The target is a DNA-binding protein from the Bacillales, or possibly one domain of it. The site lies along its long N-terminal helix and extends to a second helical patch and the loop beside it.

Target sequence: MIPSLEEQLKVVVLTATKEAIEDGRKQLAAREWMSLKEGAVYANVSYNSFIKFRERGLKVFEIDGIKRVSKKEIDIFLEKNSY

The starting design was a 94-residue minibinder that met this site mainly with its first and third helices.

Starting sequence: MEEVKRTIRKIVKNIVKFVQTDDMEAYQRTRSLLIELGGMDISLHTKRLIKKHLKQMIDWLLNRYVPDSEKPAMRAMLLEALRLLFPNGEDPND

Co-folded model of the target and the binder:
């Protein structure tokens, strides 16, 4: 089986992307406090989906206009909604 | 061809890190790797294919991970970096 050059390049980009996303998520799992953008990466959802979690009860902490979310709160939220 | 694929994997890894975490060092590494790839013995057709798939991946990442207000600036930075793949200015699309 010999995929075309374009198929080979597409596969390299797609597989490397998938691997890099998971690596980023694993690195964030060692952190307790995250930005909203980083929280979406950790939770493995889109940013827009993650923002909607606040409407569904995800606690977001704010000090002096800086928004942070904890790994613990994300884990609690995801566990409660894992049906 | 294995060296080309290996360099592409490194470029992708750094683009993902830049988009997900705003890591400017990852952005600079992306630029350096694109220069390296542009200097390899690969055809213009192959370079255009690489750019095509990287651009598609970039647009997907920005939609998934980046707030709308930040997307235009990040996209401009990454598209500017993609021009480095074409050291002689042969990039048909900006």
């Amino acid at each position: 089986m010999i995929p075309s050059l374009e198929e080979q390049l597409k596969v390299v980009v797609l597989t490397a992307t998938k691997e890099a996303i998971e690596d980023g998520r694993k690195q964030l799992a060692a952190r307790e406090w995250m930005s909203l953008k980083e929280g979406a990466v950790y939770a493995n959802v889109s940013y827009n989906s993650f923002i909607k979690f606040r409407e569904r009860g995800l606690k977001v902490f704010e000090i002096d206009g800086i928004k942070r979310v904890s790994k613990k709160e994300i884990d609690i939220f995801l566990e409660k909604n894992s049906y | 061809m294995e060296e080309v694929k290996r360099t592409i994997r490194k470029i992708v890894k750094n683009i993902v890190k830049f988009v997900q975490t705003d890591d400017m060092e990852a952005y600079q590494r992306t630029r350096s790797l694109l220069i390296e790839l542009g200097g390899m013995d690969i055809s213009l057709h192959t370079k255009r294919l690489i750019k095509k798939h990287l651009k598609q991946m970039i647009d997907w990442l920005l939609n998934r991970y980046v707030p709308d207000s930040e997307k235009p600036a990040m996209r401009a930075m990454l598209l500017e970096a993609l021009r480095l793949l074409f050291p002689n200015g042969e990039d048909p699309n900006d």

Nothing here was measured: the structures are computed, and each effect on binding reflects how a model judged the interface. Every variant was made from, and compared with, the best design so far, called the template.

## Variant 1: Y65→W

The binder's Y65, on helix 3, rested against the target's V41. The model said that Y65→W strengthened the interface, and this variant became the template.

The tryptophan reached the target's I21, K37 and A40 as well as V41, and hydrogen-bonded to the backbone of V45. Next door, the binder's R64 gained a hydrogen bond to the target's N44. The larger ring probably covered nonpolar surface that tyrosine had left open.

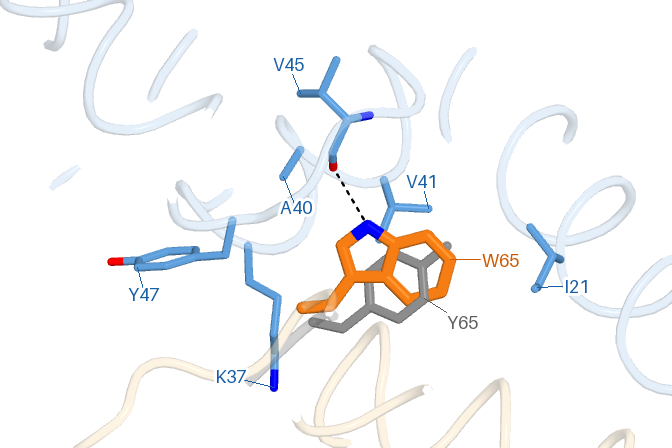
Y65→W beside target I21, K37, A40, V41, V45 and Y47, with the old side chain in gray, the new one in orange and target residues in blue. Each close-up shows one of several predicted models, with close polar atoms joined by dashes; some don't hold up in repeat predictions, and the text doesn't count them.

## Variant 2: L49→Y

L49, also on the binder's helix 3, lay against the target's L5, E6 and L9. In the prediction, L49→Y seemed not to matter for binding, so the template stayed.

Tyrosine touched the target's E6 and L9 and hydrogen-bonded to E6's backbone. Contact with target L5 disappeared, as did the salt bridge from binder K52 to E6, so gains and losses may have cancelled.

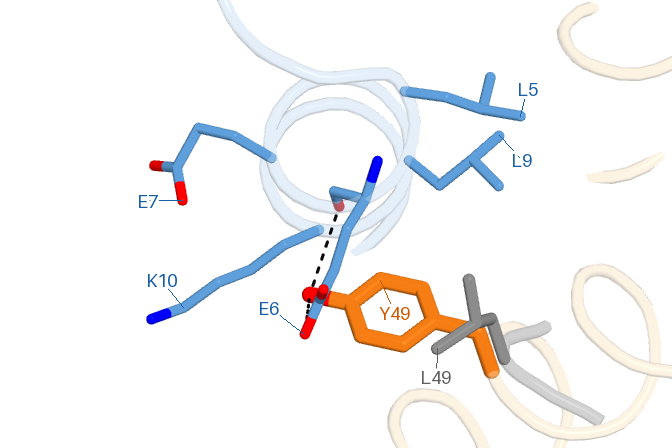
L49→Y with target L5, E6, E7, L9 and K10.

## Variant 3: D22→Y

In the loop after helix 1, the binder's D22 formed a salt bridge with the target's K37. The D22→Y variant's modelled grip was looser than the template's, and it was dropped.

Tyrosine lay against K37 and hydrogen-bonded to it, but a neutral ring was apparently a poor substitute for a negative charge beside that lysine.

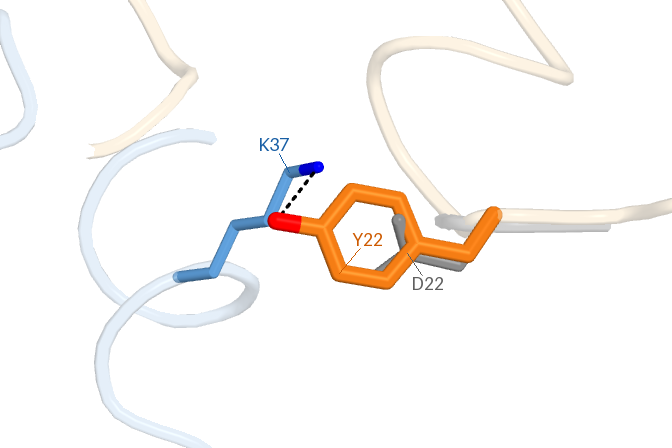
D22→Y with target K37.

## Variant 4: H53→L

The binder's H53, in helix 3, touched the target's L9, K10 and V13. With H53→L, computed affinity held steady and the template was unchanged.

Leucine kept L9 and K10 but missed V13, and the binder's L49 and I50 lost their respective contacts with target L5 and L9. This patch seemed to tolerate somewhat thinner packing.

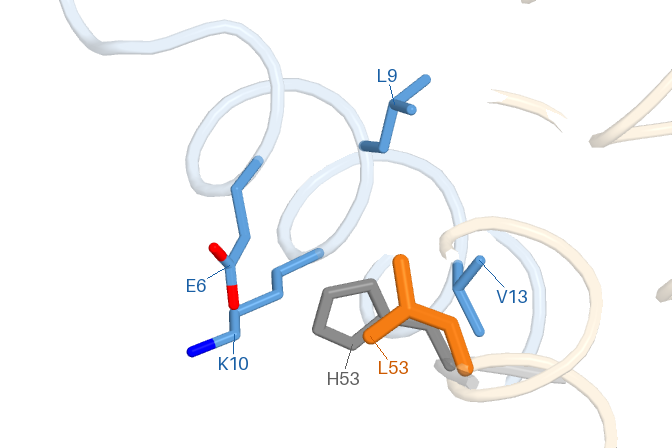
H53→L with target E6, L9, K10 and V13.

## Variant 5: K5→L and K17→E

Both mutations were in the binder's helix 1, where K5 hydrogen-bonded to the target's Q8 and touched V12, and K17 only grazed the target's Q27. Predicted affinity stayed about the same, and neither was kept.

The new leucine held on to V12 without the hydrogen bond, while the glutamate found no lasting partner. This suggests that neither lysine was essential.

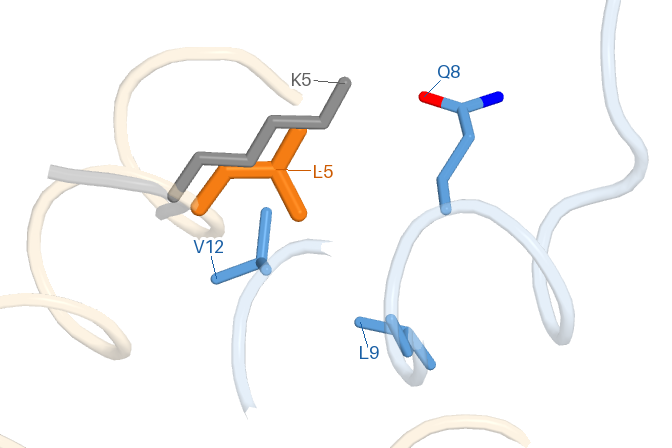
K5→L with target Q8, L9 and V12.

## Variant 6: L49→T and W65→R

The binder's L49 touched target L5, E6 and L9, while W65 covered target I21, K37, A40 and V41 and bonded to V45's backbone. The model said that L49→T with W65→R weakened the interface, so the pair was discarded.

Threonine lost target L5. Arginine kept the backbone bond but packed only against V41. The binder's E70 gained a salt bridge to target K37, while R64 lost a hydrogen bond to target N44. Losing the broad ring is a plausible cause, though the mutations were not separated.

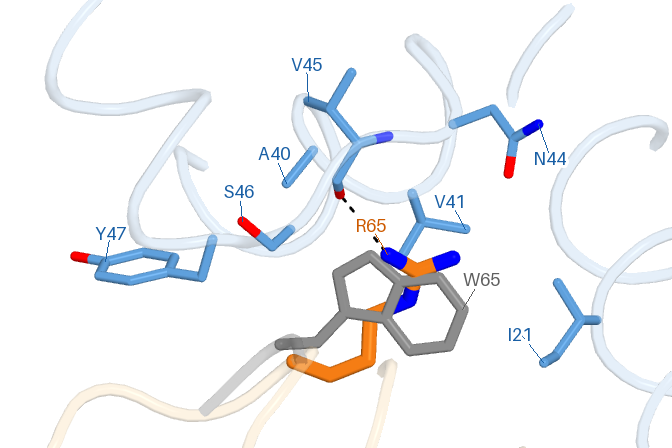
W65→R with target I21, A40, V41, N44, V45, S46 and Y47.

## Variant 7: K5→Y and Q20→L

At opposite ends of the binder's helix 1, K5 met the target's Q8 and V12, and Q20 leaned on the target's V41. Together, K5→Y and Q20→L appeared to help predicted binding, and both entered the template.

Tyrosine preserved the Q8 hydrogen bond and V12 contact and added the target's L9. Leucine offered V41 a nonpolar partner, and the binder's L61 now reached target I21. Either mutation could have improved hydrophobic packing, so the credit belongs to the pair.

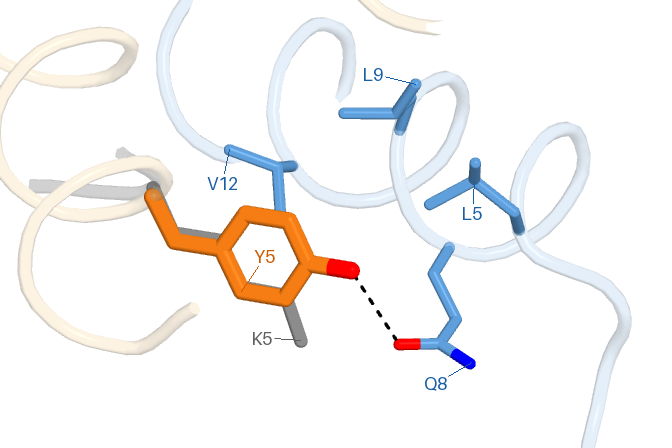
K5→Y with target L5, Q8, L9 and V12.

## Variant 8: W65→Y

In the new template, the binder's W65 touched target I21, A40, V41 and S46 and bonded to V45's backbone. Restoring the original tyrosine loosened the predicted grip, and tryptophan stayed.

Only the V41 contact survived. As in the first variant, an aromatic ring alone did not seem enough: tryptophan's size and hydrogen-bonding NH probably both suited this spot.

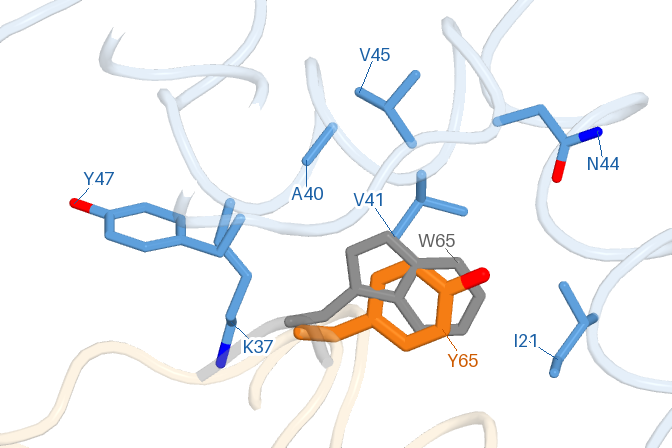
W65→Y with target I21, K37, A40, V41, N44, V45 and Y47.

## Variant 9: L61→F

The binder's L61, on helix 3, sat against the target's I21. When it became phenylalanine, expected affinity fell, and the mutation was set aside.

The ring still touched I21, but the binder's V16 no longer did. Extra bulk here may have crowded a neighbor away without reaching any new surface.

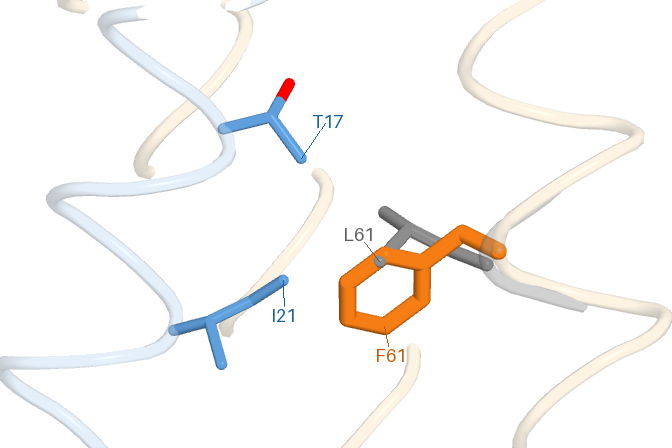
L61→F with target T17 and I21.

## Variant 10: L49→N

L49→N put a small polar side chain where the binder's leucine met target L5, E6 and L9. Predicted affinity was essentially unchanged, and the template kept leucine.

Asparagine touched only E6. With tyrosine also tolerated, the packing at position 49 appeared to contribute little.

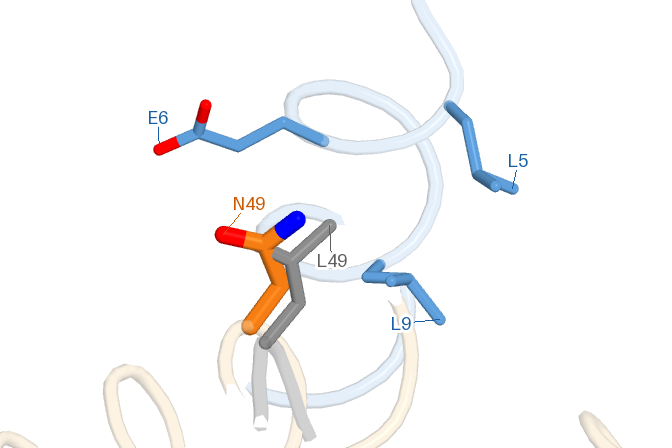
L49→N with target L5, E6 and L9.

## Variant 11: D22→K and W65→L

The binder's D22 paired with target K37, and W65 spanned target I21, A40, V41 and S46 while bonding to V45's backbone. According to the model, D22→K with W65→L greatly weakened the interface. Neither was kept.

The binder shifted on the target, and neither new residue made a stable contact. Binder V19, L20 and R64 also lost interactions with target K37, V41 and N44, respectively. A positive charge near K37 and a smaller side chain at 65 could both have helped dislodge it.

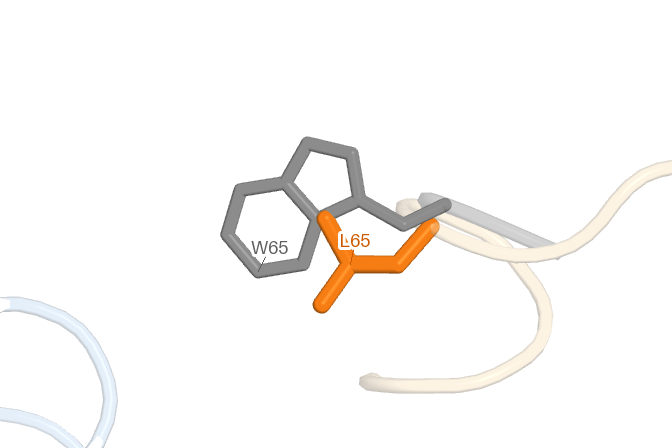
W65→L, with the old binder laid onto the new pose and no target residue near enough to draw.

## Variant 12: L20→Q and D22→E

The binder's L20 rested on target V41, close to the salt bridge between D22 and target K37. In the computed complex, L20→Q with D22→E seemed to hurt binding badly, and the template stood.

Glutamine still touched V41 and glutamate still paired with K37, although binder L61 lost target I21. These contacts hardly explain so large a drop. Greater polarity at 20 or a longer acid at 22 may have mattered.

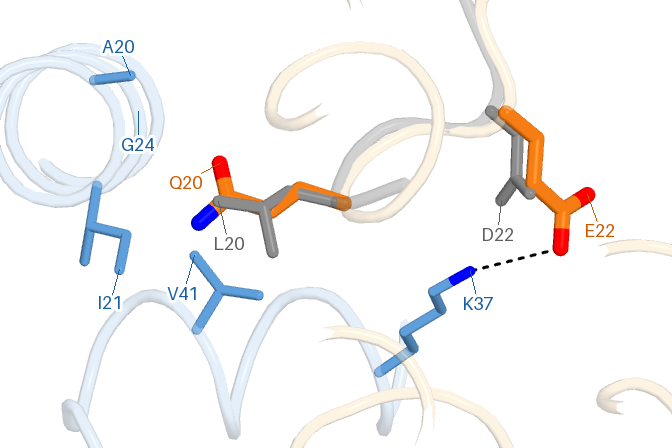
L20→Q and D22→E with target A20, I21, G24, K37 and V41.

## Variant 13: D22→P and V66→A

Both of these binder loop residues were near the target's K37: D22 made the salt bridge, and V66 just brushed it. This variant's modelled grip was far looser, and it was abandoned.

Proline touched K37 but had no charge to offer, and alanine made no consistent contact. The missing salt bridge and a stiffened loop are plausible causes, though the alanine's share is unknown.

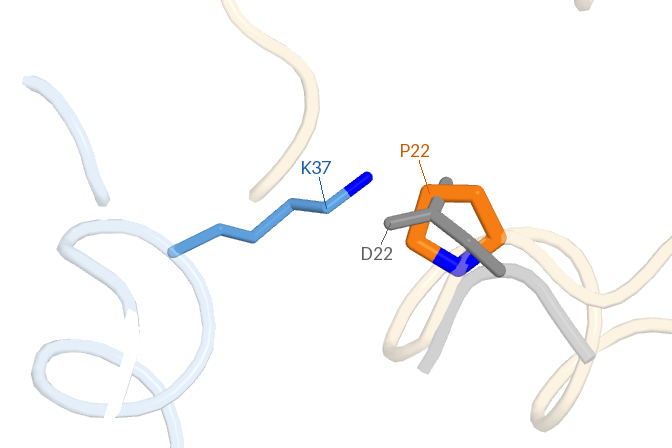
D22→P with target K37.

## Variant 14: V19→S and L20→A

Near the end of the binder's helix 1, V19 made a backbone hydrogen bond with target K37, and L20 touched target V41. With V19→S and L20→A, computed affinity fell sharply, so neither went forward.

Serine preserved the backbone bond, but the new alanine only skimmed target K37, E38 and V41. Binder L61 lost target I21, and W65 lost target A40 and its bond to V45. Shrinking both side chains probably loosened the surrounding hydrophobic cluster.

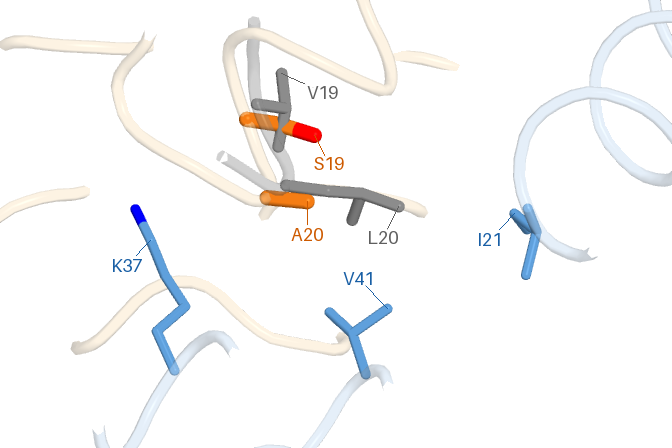
V19→S and L20→A with target I21, K37 and V41.

## Variant 15: L20→S

Here the binder's L20, against target V41, was mutated alone. Predicted affinity for L20→S went down steeply, and leucine remained.

Serine still reached V41, but binder L61 lost target I21, as it had in the variants with glutamine or alanine at 20. This single mutation suggests that position 20 needed a sizeable nonpolar side chain, perhaps partly to support its neighbors.

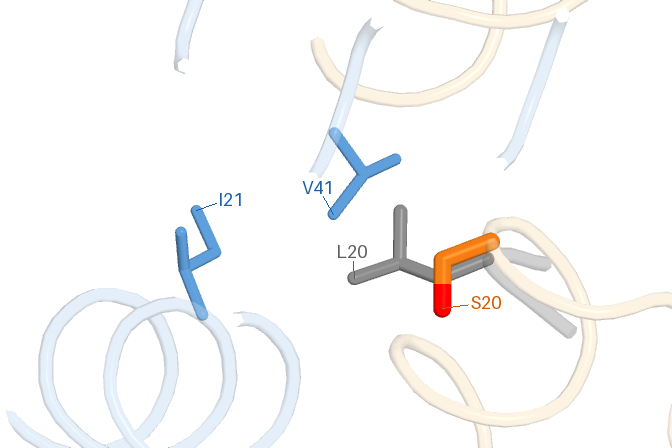
L20→S with target I21 and V41.

## Variant 16: Y5→F and H53→F

The binder's Y5 hydrogen-bonded to target Q8 and touched L9 and V12, while H53 met target L9, K10 and V13. The model said that the two phenylalanines left the interface about as strong as before, and they were not adopted.

Binder F5 gave up the hydrogen bond but added target L5, and F53 added target E6. Binder W65 gained a bond to target A40's backbone, while L49 lost target L5. Extra contacts along this stretch apparently bought little.

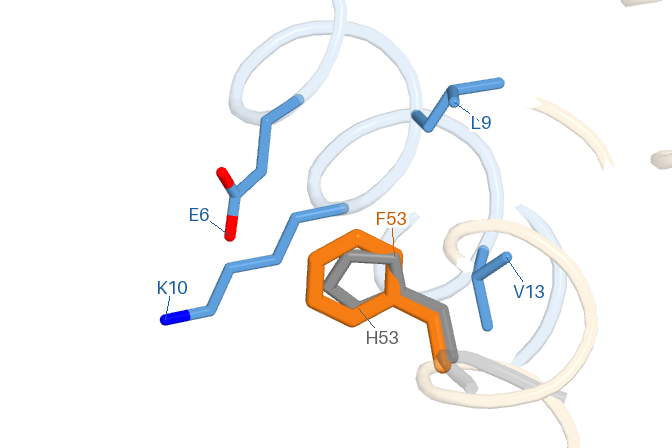
H53→F with target E6, L9, K10 and V13.

## Variant 17: V66→I

V66, in the loop after the binder's helix 3, made only glancing contact with target K37. V66→I seemed to make no difference to predicted binding, so valine stayed.

Isoleucine did settle against K37, but a little more contact with a flexible lysine was probably worth little.

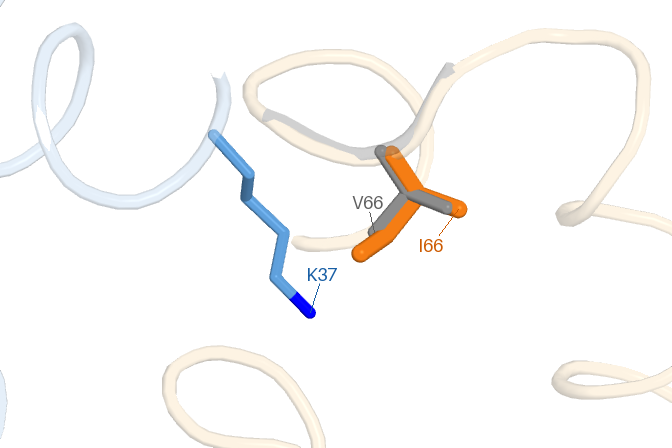
V66→I with target K37.

## Variant 18: V16→F and V19→M

On the binder's helix 1, V16 touched target T17, A20 and I21, and V19 made its backbone bond with target K37. With V16→F and V19→M, the modelled grip was tighter, and this became the template.

Phenylalanine traded T17 for V41, bridging the target's two helical patches, while methionine kept the backbone bond. Binder L20 gained target K37 and E38, and P67 gained K37. Binder W60 and L61 lost target I21, and V12 lost target V13. The larger side chains may have filled this region better, but neither was tested alone.

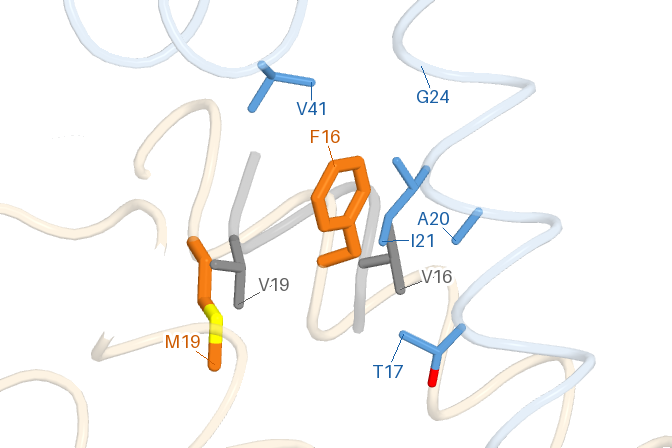
V16→F and V19→M with target T17, A20, I21, G24 and V41.

## Variant 19: H53→Q

The binder's H53 still lay against target L9, K10 and V13. With glutamine in its place, expected affinity held level, and the template kept histidine.

Glutamine touched the same residues. Alongside the leucine and phenylalanine results, this suggests that position 53 had no strong chemical preference.

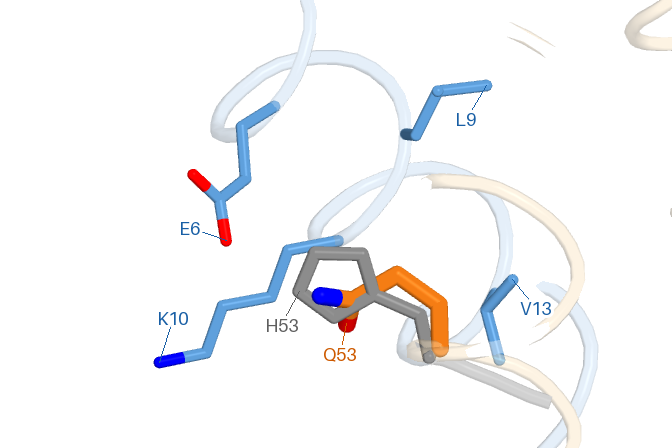
H53→Q with target E6, L9, K10 and V13.

## What the target wants from a binder

The best design was variant 18, carrying K5→Y, V16→F, V19→M, Q20→L and Y65→W. Its interface was confidently modelled, and its predicted binding was far better than the starting design's.

Final sequence: MEEVYRTIRKIVKNIFKFMLTDDMEAYQRTRSLLIELGGMDISLHTKRLIKKHLKQMIDWLLNRWVPDSEKPAMRAMLLEALRLLFPNGEDPND

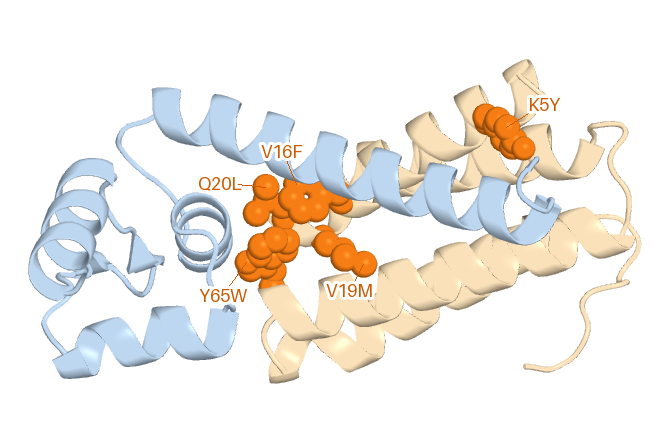
The final complex, with the target in pale blue, the binder in pale orange and side chains that differ from the start as orange spheres.

The predictions favor filling the nonpolar surface around the target's I21, A40 and V41. Tryptophan at binder position 65 covered it while hydrogen-bonding to the target's V45 backbone, and leucine at 20 appeared to support the same cluster. Phenylalanine at 16 and methionine at 19 were favored as a pair. Beside this patch, the target's K37 was best matched by aspartate at binder position 22. Even glutamate was not shown to be a safe substitute.

Toward the target's N-terminus, the predictions were more permissive. Binder positions 49 and 53 accepted both polar and nonpolar side chains, and tyrosine at 5 arrived with another mutation, so its own value is uncertain.

The predictions argue against small or polar residues at binder position 20, anything smaller than tryptophan at 65, phenylalanine at 61, and giving up the negative charge that faces the target's K37.